# Designing a minibinder for a PIN domain-containing protein

The target is a PIN domain-containing protein from Cyanophyceae.

Target sequence: MNLKKIILDTNILISAILNPDGTARKTLEKAYGQFTIVQSEETYQELKTRIYKPKFDKYISNAEREDFLTAMQNNSLFIQTISKISDCRDMEDNKFLELAKDAQAICLITGDKDLLTLKSLNQYQNLIITAREFMELY

Starting binder sequence: MDASVVIFELRQFLRYGRLSDFVQRIIREMQAELGIPAEGKDPREAAREILEALRRRGYKVKSIPQ

The predicted pose of the binder on its target:
């Protein structure tokens, strides 16, 4: 049985490990059991770079960062993206749209305002959702 | 659930002591999968036993917090 594919953006993933009672955490827990999390090399490298920023040092040890990165690497389906999308005003976010298209993900879960503003476009209205919307819809 | 998720979650539980419903589900499922008796064990003992069993099976399990 093929589980539906979803994308959790970088900040959702980091929020999930920082806030154990938060909606992002509940989203990740549901994803592990009921969905296929997808990644591209580009999105995985963004997670790796961002989780090592010094502002997280007092919350997350290096060992915890490595354990989480290993968990995401082994529990994600990696898709080689070929599409080029420039719809997001923050160019660094277009990799998530490319992944969503090439993986045929049912949703991209994010709190990013630049991504969320794209919901006014018909093709993104139900694709780009918040963690709260994900928990309500699925 | 991939073993690396189990390892991450149980190490977090042992490190911080937070016994969530998710952690409890992991413990029950892994005890069943690995054939580990559940009766009479506190959750910290169960988590350590699971991590040790995974290490014996060749998974890379770093230090096991007390």
């Amino acid at each position: 049985m093929n589980l539906k594919k979803i994308i959790l953006d970088t900040n959702i993933l980091i929020s999930a490990i920082l806030n154990p009672d938060g909606t992002a955490r509940k989203t990740l827990e549901k994803a592990y059991g009921q969905f296929t999390i997808v990644q591209s090399e580009e999105t995985y490298q963004e997670l790796k770079t961002r989780i090592y920023k010094p502002k997280f040092d007092k919350y997350i040890s290096n060992a915890e960062r490595e354990d989480f990165l290993t968990a995401m690497q082994n529990n994600s389906l990696f898709i080689q993206t070929i599409s080029k999308i420039s719809d997001c005003r923050d160019m660094e976010d277009n990799k998530f749209l490319e992944l969503a298209k090439d993986a045929q993900a049912i949703c991209l879960i994010t709190g990013d305002k630049d991504l969320l503003t794209l919901k006014s476009l018909n093709q993104y209205q139900n694709l780009i959702i918040t963690a709260r919307e994900f928990m309500e819809l699925y | 659930m991939d073993a690396s998720v189990v390892i991450f979650e149980l190490r977090q539980f042992l490190r911080y002591g937070r016994l969530s419903d998710f952690v409890q589900r992991i413990i029950r499922e892994m005890q069943a999968e690995l054939g580990i008796p559940a009766e009479g064990k506190d959750p910290r003992e169960a988590a350590r036993e699971i991590l040790e069993a995974l290490r014996r099976r060749g998974y890379k399990v770093k230090s096991i917090p007390q």

All structures and binding changes described here are computational predictions, not experimental observations.

## Mutant 1: F22M

How does the binder substitution F22M compare with the starting design, our baseline, in affinity for the target?

Result: It is predicted to fall far short. F22, in the binder's second helix, rests against target E29 and Y32. With methionine there, no reliable bound arrangement emerges. A flexible chain probably cannot replace the flat ring as a packing partner for Y32.

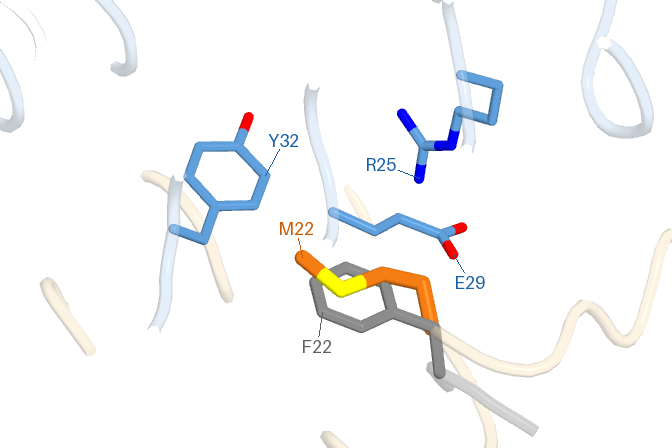
F22M beside target R25, E29 and Y32, with the old side chain gray, the new one orange and target residues blue. Only one of the repeated predictions is pictured each time, with dashes for its possible hydrogen bonds; a bond that most other predictions lack is treated as absent in the text.

## Mutant 2: R11H

Is R11H bad news for binding?

Result: Yes, the predicted loss is large. R11, in the binder's first helix, forms a salt bridge with target D67, whereas the mutant cannot be placed with confidence. Histidine is shorter and mostly uncharged at neutral pH, so it is probably a poor partner for that aspartate.

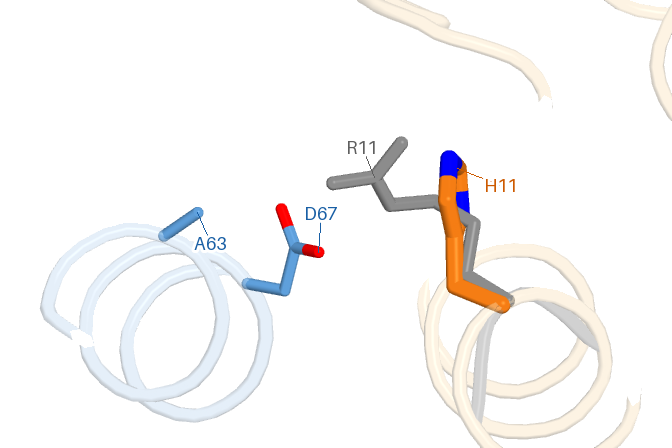
R11H near target A63 and D67, overlaid on the baseline pose.

## Mutant 3: D2E/F8I

How would D2E/F8I change the interaction with the target?

Result: It is expected to weaken it greatly. Binder D2, in the opening loop, lies against target N74 and N75, while F8, in the first helix, packs against target D67 and F68. The mutant's position is uncertain. One substitution lengthens an acidic side chain and the other removes a ring, and this pair alone cannot separate their effects.

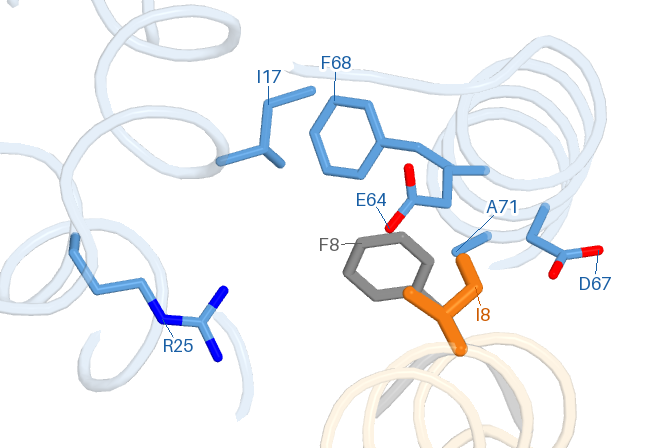
F8I near target I17, D67 and F68, overlaid on the baseline pose.

## Mutant 4: F8I

Is binding lost with F8I alone?

Result: Yes, predicted binding declines sharply. Again there is no dependable pose, so F8I is damaging even without D2E. Isoleucine is hydrophobic, but it is shorter and branches near the backbone, which likely keeps it from matching the ring's fit against target D67 and F68.

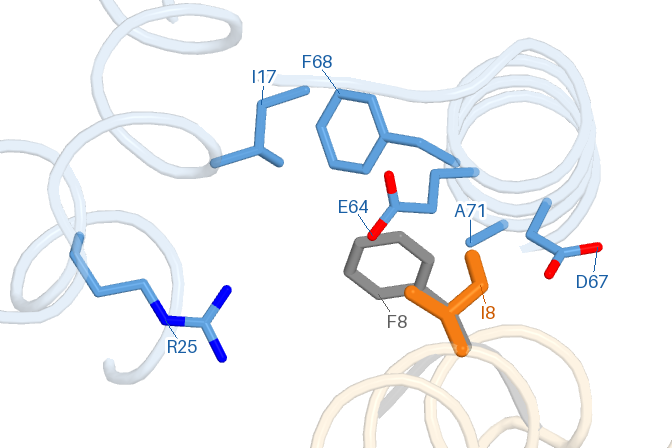
F8I alone among target I17, D67, F68 and A71, superimposed on the baseline pose.

## Mutant 5: M1N/F22W

What is the effect of M1N/F22W on binding?

Result: Unfavourable, as modelled binding suffers. Binder M1, at the tip of the chain, only grazes target Y32, while F22 packs against E29 and Y32. The mutant's placement is unresolved. Tryptophan may be too bulky for the site, though M1N could also contribute.

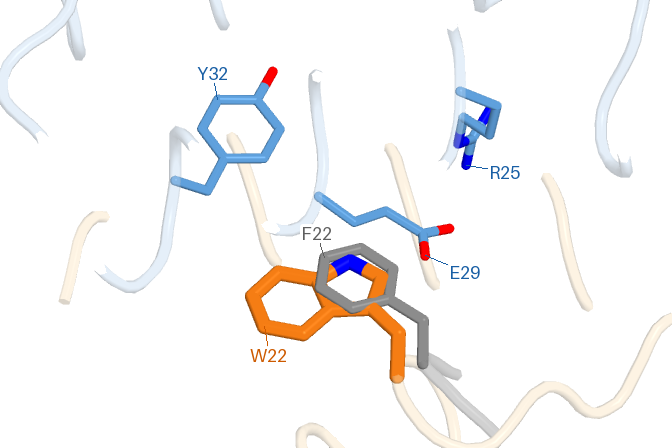
F22W beside target R25, E29 and Y32.

## Mutant 6: R18M

How does R18M measure up to the baseline?

Result: Its predicted affinity is lower. R18, in the loop between the binder's first and second helices, packs against target P20 and forms a salt bridge with target D21. Methionine keeps the packing but has no charge for the bridge.

Hydrogen bonds appear from binder S4 to target N75 and from binder Y16 to the backbone of target Y59, but they apparently do not make up the loss.

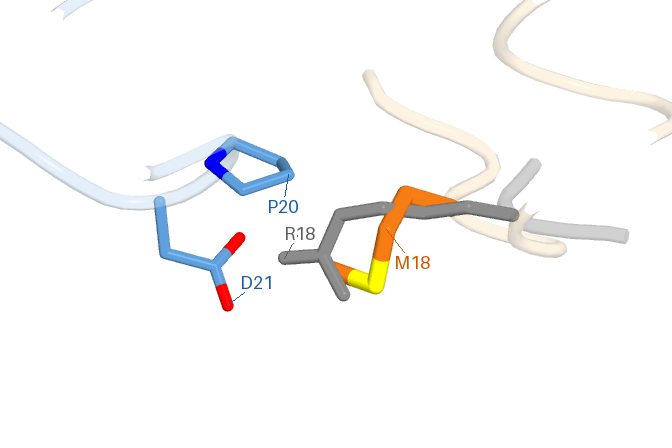
R18M beside target P20 and D21.

## Mutant 7: F8H

Does F8H spell trouble for binding?

Result: Yes, the calculation points to a steep drop. The packing of binder F8 against target D67 and F68 gives way to an uncertain pose. Histidine retains a flat ring, but a smaller and more polar one, which suggests that flatness alone is not enough.

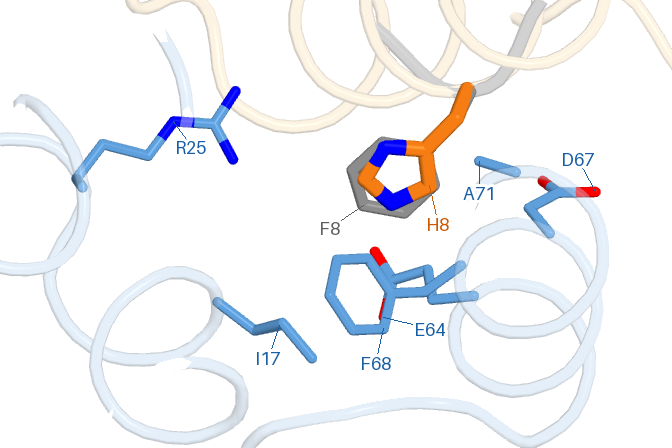
F8H near target I17, D67 and F68, laid over the baseline pose.

## Mutant 8: F8I/F22R

What would F8I/F22R do to the interaction?

Result: It would weaken it severely, according to the prediction. The mutant removes the binder's rings facing target F68 and Y32, and no convincing complex forms in the model. Arginine could in principle pair with target E29, but there is no sign of a rescue. Since F8I is already very harmful alone, we learn little about F22R.

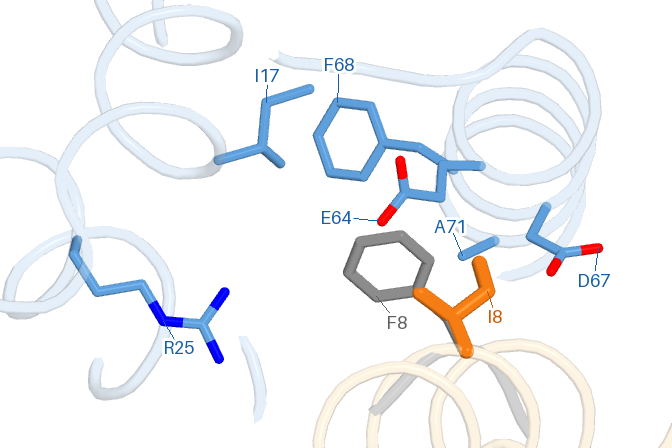
F8I from the double mutant near target D67 and F68, overlaid on the baseline pose.

## Mutant 9: S4Y/F8T

Does S4Y/F8T cost the binder affinity?

Result: Yes, a large decline is predicted. Binder S4, early in the first helix, sits against target T70 and N74, and the mutant has no trustworthy pose. Tyrosine may crowd that spot, while small, polar threonine probably leaves a gap where F8 meets target F68. Either or both could be responsible.

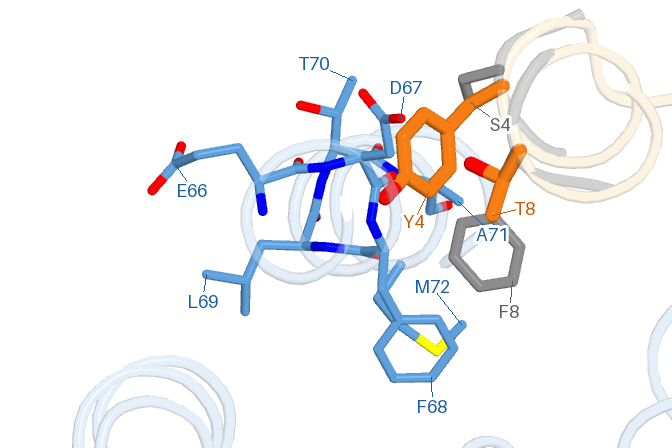
S4Y/F8T near target D67, F68, T70 and A71, superimposed on the baseline pose.

## Mutant 10: E9R

How would you characterise the effect of E9R?

Result: Strongly unfavourable for computed binding. E9, in the binder's first helix, forms a salt bridge with target R25. After the charge is reversed, the binder's position becomes unclear. Repulsion between the new arginine and target R25 is a plausible cause.

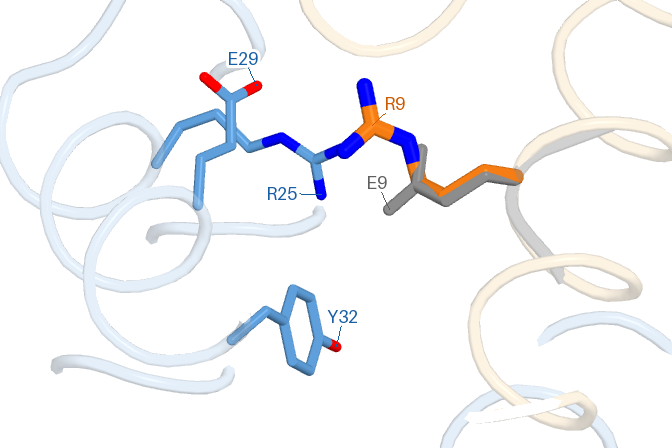
E9R near target R25, E29 and Y32, laid over the baseline pose.

## Mutant 11: Y16F/F22Y

Where does Y16F/F22Y stand relative to the baseline?

Result: It falls short in predicted affinity. Y16, in the binder's first helix, touches and hydrogen-bonds to target E64. Phenylalanine lacks the hydroxyl and lies against target P20 instead. Binder Y22 keeps the contact with target E29 but loses Y32.

Elsewhere, binder D2 gains a hydrogen bond to target N75, and binder R15 gains one to the backbone of target Y59. Binder E9 also comes near the like-charged target E29. The lost contacts and this repulsion may all matter, and neither substitution can be singled out.

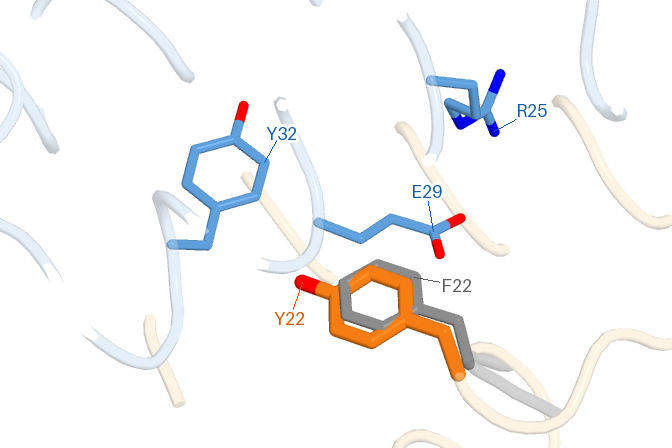
F22Y beside target R25, E29 and Y32.

## Mutant 12: F8L

Is F8L bad for binding?

Result: Yes, it is expected to be very damaging. Leucine suits helices and is hydrophobic, yet the mutant finds no well-defined place on the target. The patch at target D67 and F68 seems to need the particular size and shape of phenylalanine.

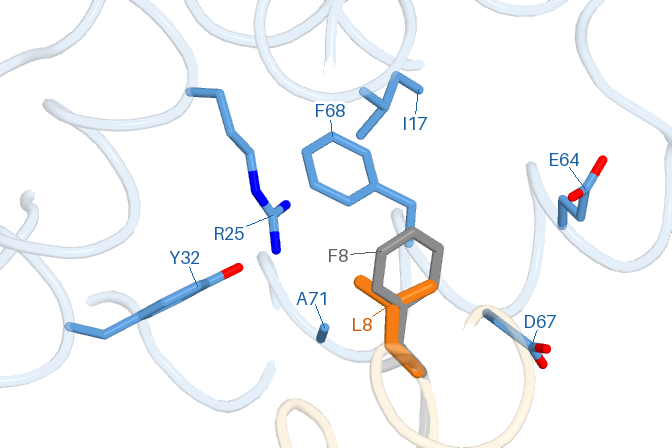
F8L near target I17, D67 and F68, overlaid on the baseline pose.

## Mutant 13: R18L

How would R18L alter the interaction?

Result: It is predicted to weaken it. The contacts of binder R18 with target P20 and D21 cannot be followed in the mutant, whose pose is doubtful. Like methionine, leucine cannot form a salt bridge, strengthening the inference that charge matters here.

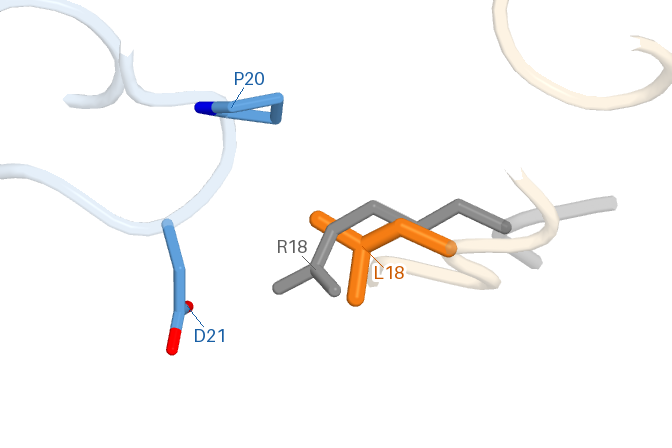
R18L beside target P20 and D21.

## Mutant 14: S4A/R25E

Is binding lost with S4A/R25E?

Result: Yes, modelled binding declines. Binder A4 packs against target T70 and A71, whereas serine meets T70 and N74. The binder's own R25, in its second helix, only brushes target E29, and glutamate there makes no lasting contact.

Binder Y16 leaves target E64 for P20, binder D2 gains a hydrogen bond to target N75, and binder E9 approaches target E29. Extra negative charge near E29 may be unwelcome, but the substitutions are not tested separately.

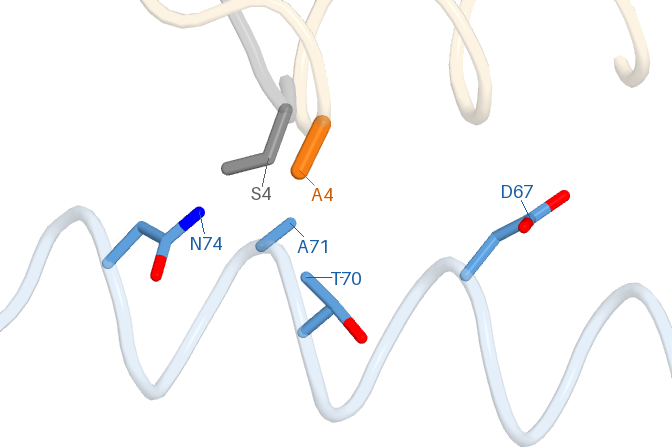
S4A beside target T70, A71 and N74.

## Mutant 15: F8K

What effect does F8K have on binding?

Result: A very unfavourable one, by prediction. Lysine might seem a good partner for target D67, but no credible bound pose results. A flexible, charged chain probably cannot reproduce the packing of binder F8 against target F68.

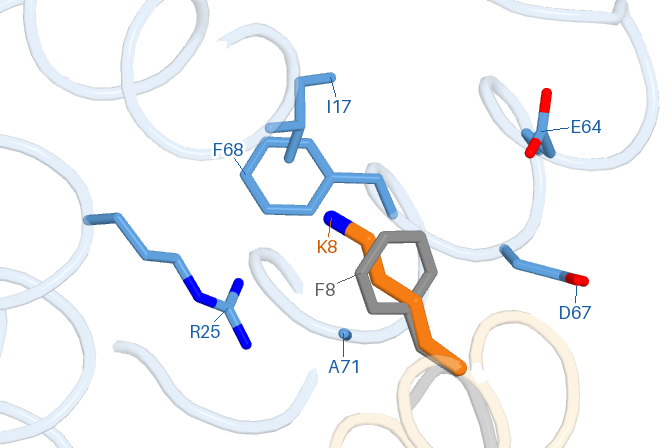
F8K near target I17, D67 and F68, superimposed on the baseline pose.

## Mutant 16: E9F

How does E9F compare with the baseline in affinity?

Result: It is predicted to outperform it by a wide margin. Binder position 9 gives up its salt bridge with target R25, and the new ring packs against target R25, L28, E29 and Y32. It probably covers the nonpolar parts of these side chains, while removing a negative charge from the neighbourhood of E29.

Binder D2 and S4 gain hydrogen bonds to target N75, and binder Q12 gains one to target R25. Binder S4 stops packing against target N74, and binder Y16 loses its contacts with target E64, but the gains appear to outweigh this. E9F becomes the baseline.

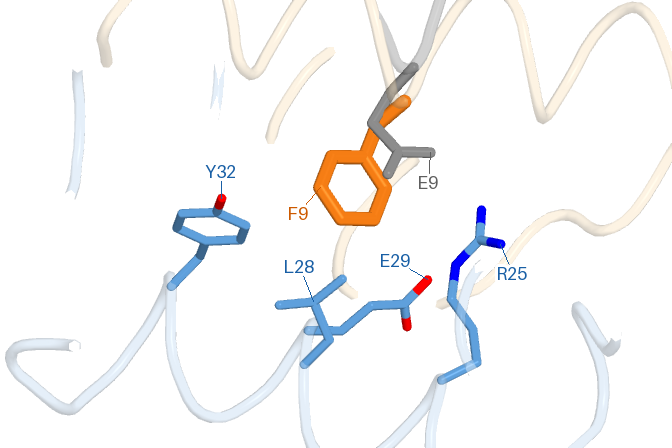
E9F beside target R25, L28, E29 and Y32.

## Mutant 17: V5I/K62S

Is V5I/K62S bad news for the new baseline?

Result: No, it is good news, with stronger binding predicted. In the binder's first helix, I5 meets the same target residues as valine, Y32 and N75, and its extra carbon may fill the space better. Binder K62, in a loop near the chain's end, packs against target A63 and forms a salt bridge with E66 in the baseline. Serine loses the bridge and scarcely reaches A63.

The contacts do not clearly explain the gain, and neither substitution can take sole credit. Both join E9F in the baseline.

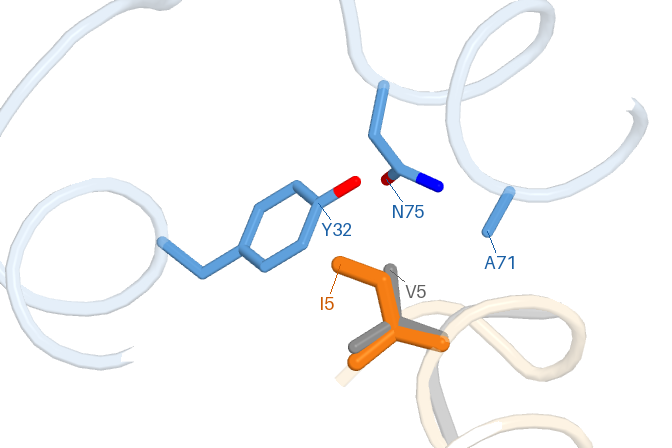
V5I beside target Y32, A71 and N75.

## Mutant 18: F22N

How would F22N change the interaction?

Result: It is expected to weaken it greatly. Binder N22 still touches target E29 but loses Y32, probably because it is too small and polar to replace the ring.

Binder S4 also loses its packing against target A71, binder F9 parts from target L28, and binder Q12 loses its hydrogen bond to target E64. Binder R11 gains packing against target D67, apparently too little to compensate. The baseline stands.

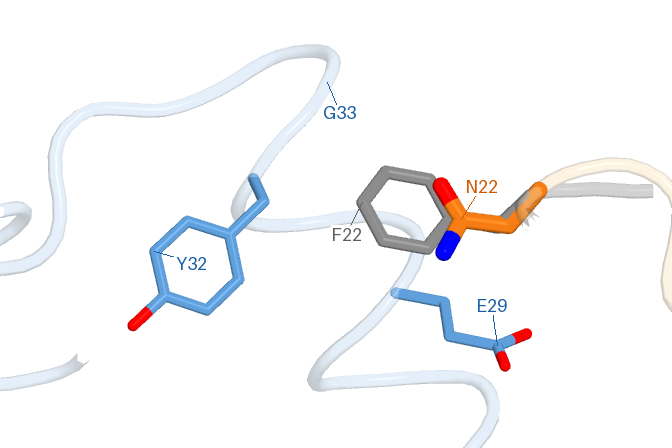
F22N beside target E29, Y32 and G33.

## Mutant 19: F8W/I26V

Is binding lost with F8W/I26V?

Result: Yes, predicted binding falls sharply. Binder F8 packs against target I17, D67 and F68 in the baseline. Tryptophan keeps these and also reaches target R25 and L28, while binder I5 picks up target A71. Position 26, in the binder's second helix, has no consistent target contact before or after.

However, binder F9 loses its packing against target R25, and the hydrogen bonds from binder D2 to target N75 and binder Q12 to target E64 disappear. The larger ring may displace its neighbours, although I26V could also disturb the binder's fold. The mutant is not kept.

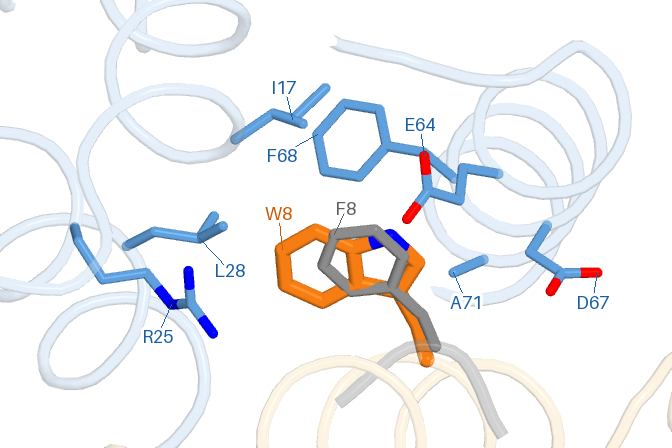
F8W among target I17, R25, L28, D67 and F68.

## The final design

The best design overall is V5I/E9F/K62S, with a confidently modelled interface and much stronger predicted binding than the start.

Final binder sequence: MDASIVIFFLRQFLRYGRLSDFVQRIIREMQAELGIPAEGKDPREAAREILEALRRRGYKVSSIPQ

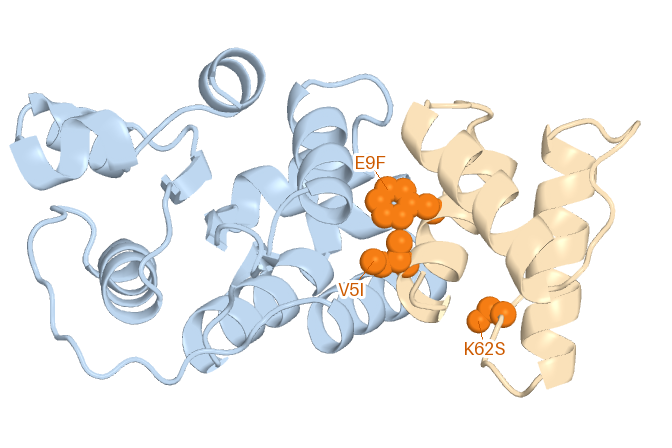
The final complex, with the target pale blue, the binder pale orange and the side chains that differ from the start as orange spheres.

## What this target wants from a binder

The predictions favor phenylalanine at binder positions 8, 9 and 22. F8 meets target I17, D67 and F68, F9 covers target R25, L28, E29 and Y32, and F22 adjoins target E29 and Y32. Every mutant replacing F8 or F22 fares worse, including those with other rings, though several carry a second substitution. At position 9, broad packing is favored over the original salt bridge.

Around these rings, the predictions favor arginine at binder positions 11 and 18, paired with target D67 and D21. The final model also uses binder R15 opposite target E64, with hydrogen bonds from binder D2, S4, Q12, Y16 and S20, although none of these is tested alone. Isoleucine at binder position 5 and serine at 62 are favored as a pair.

The changes to avoid, on these predictions, are positive charge at position 9, loss of charge at 11 or 18, and departures from phenylalanine at 8 or 22, even when a larger side chain touches more of the target.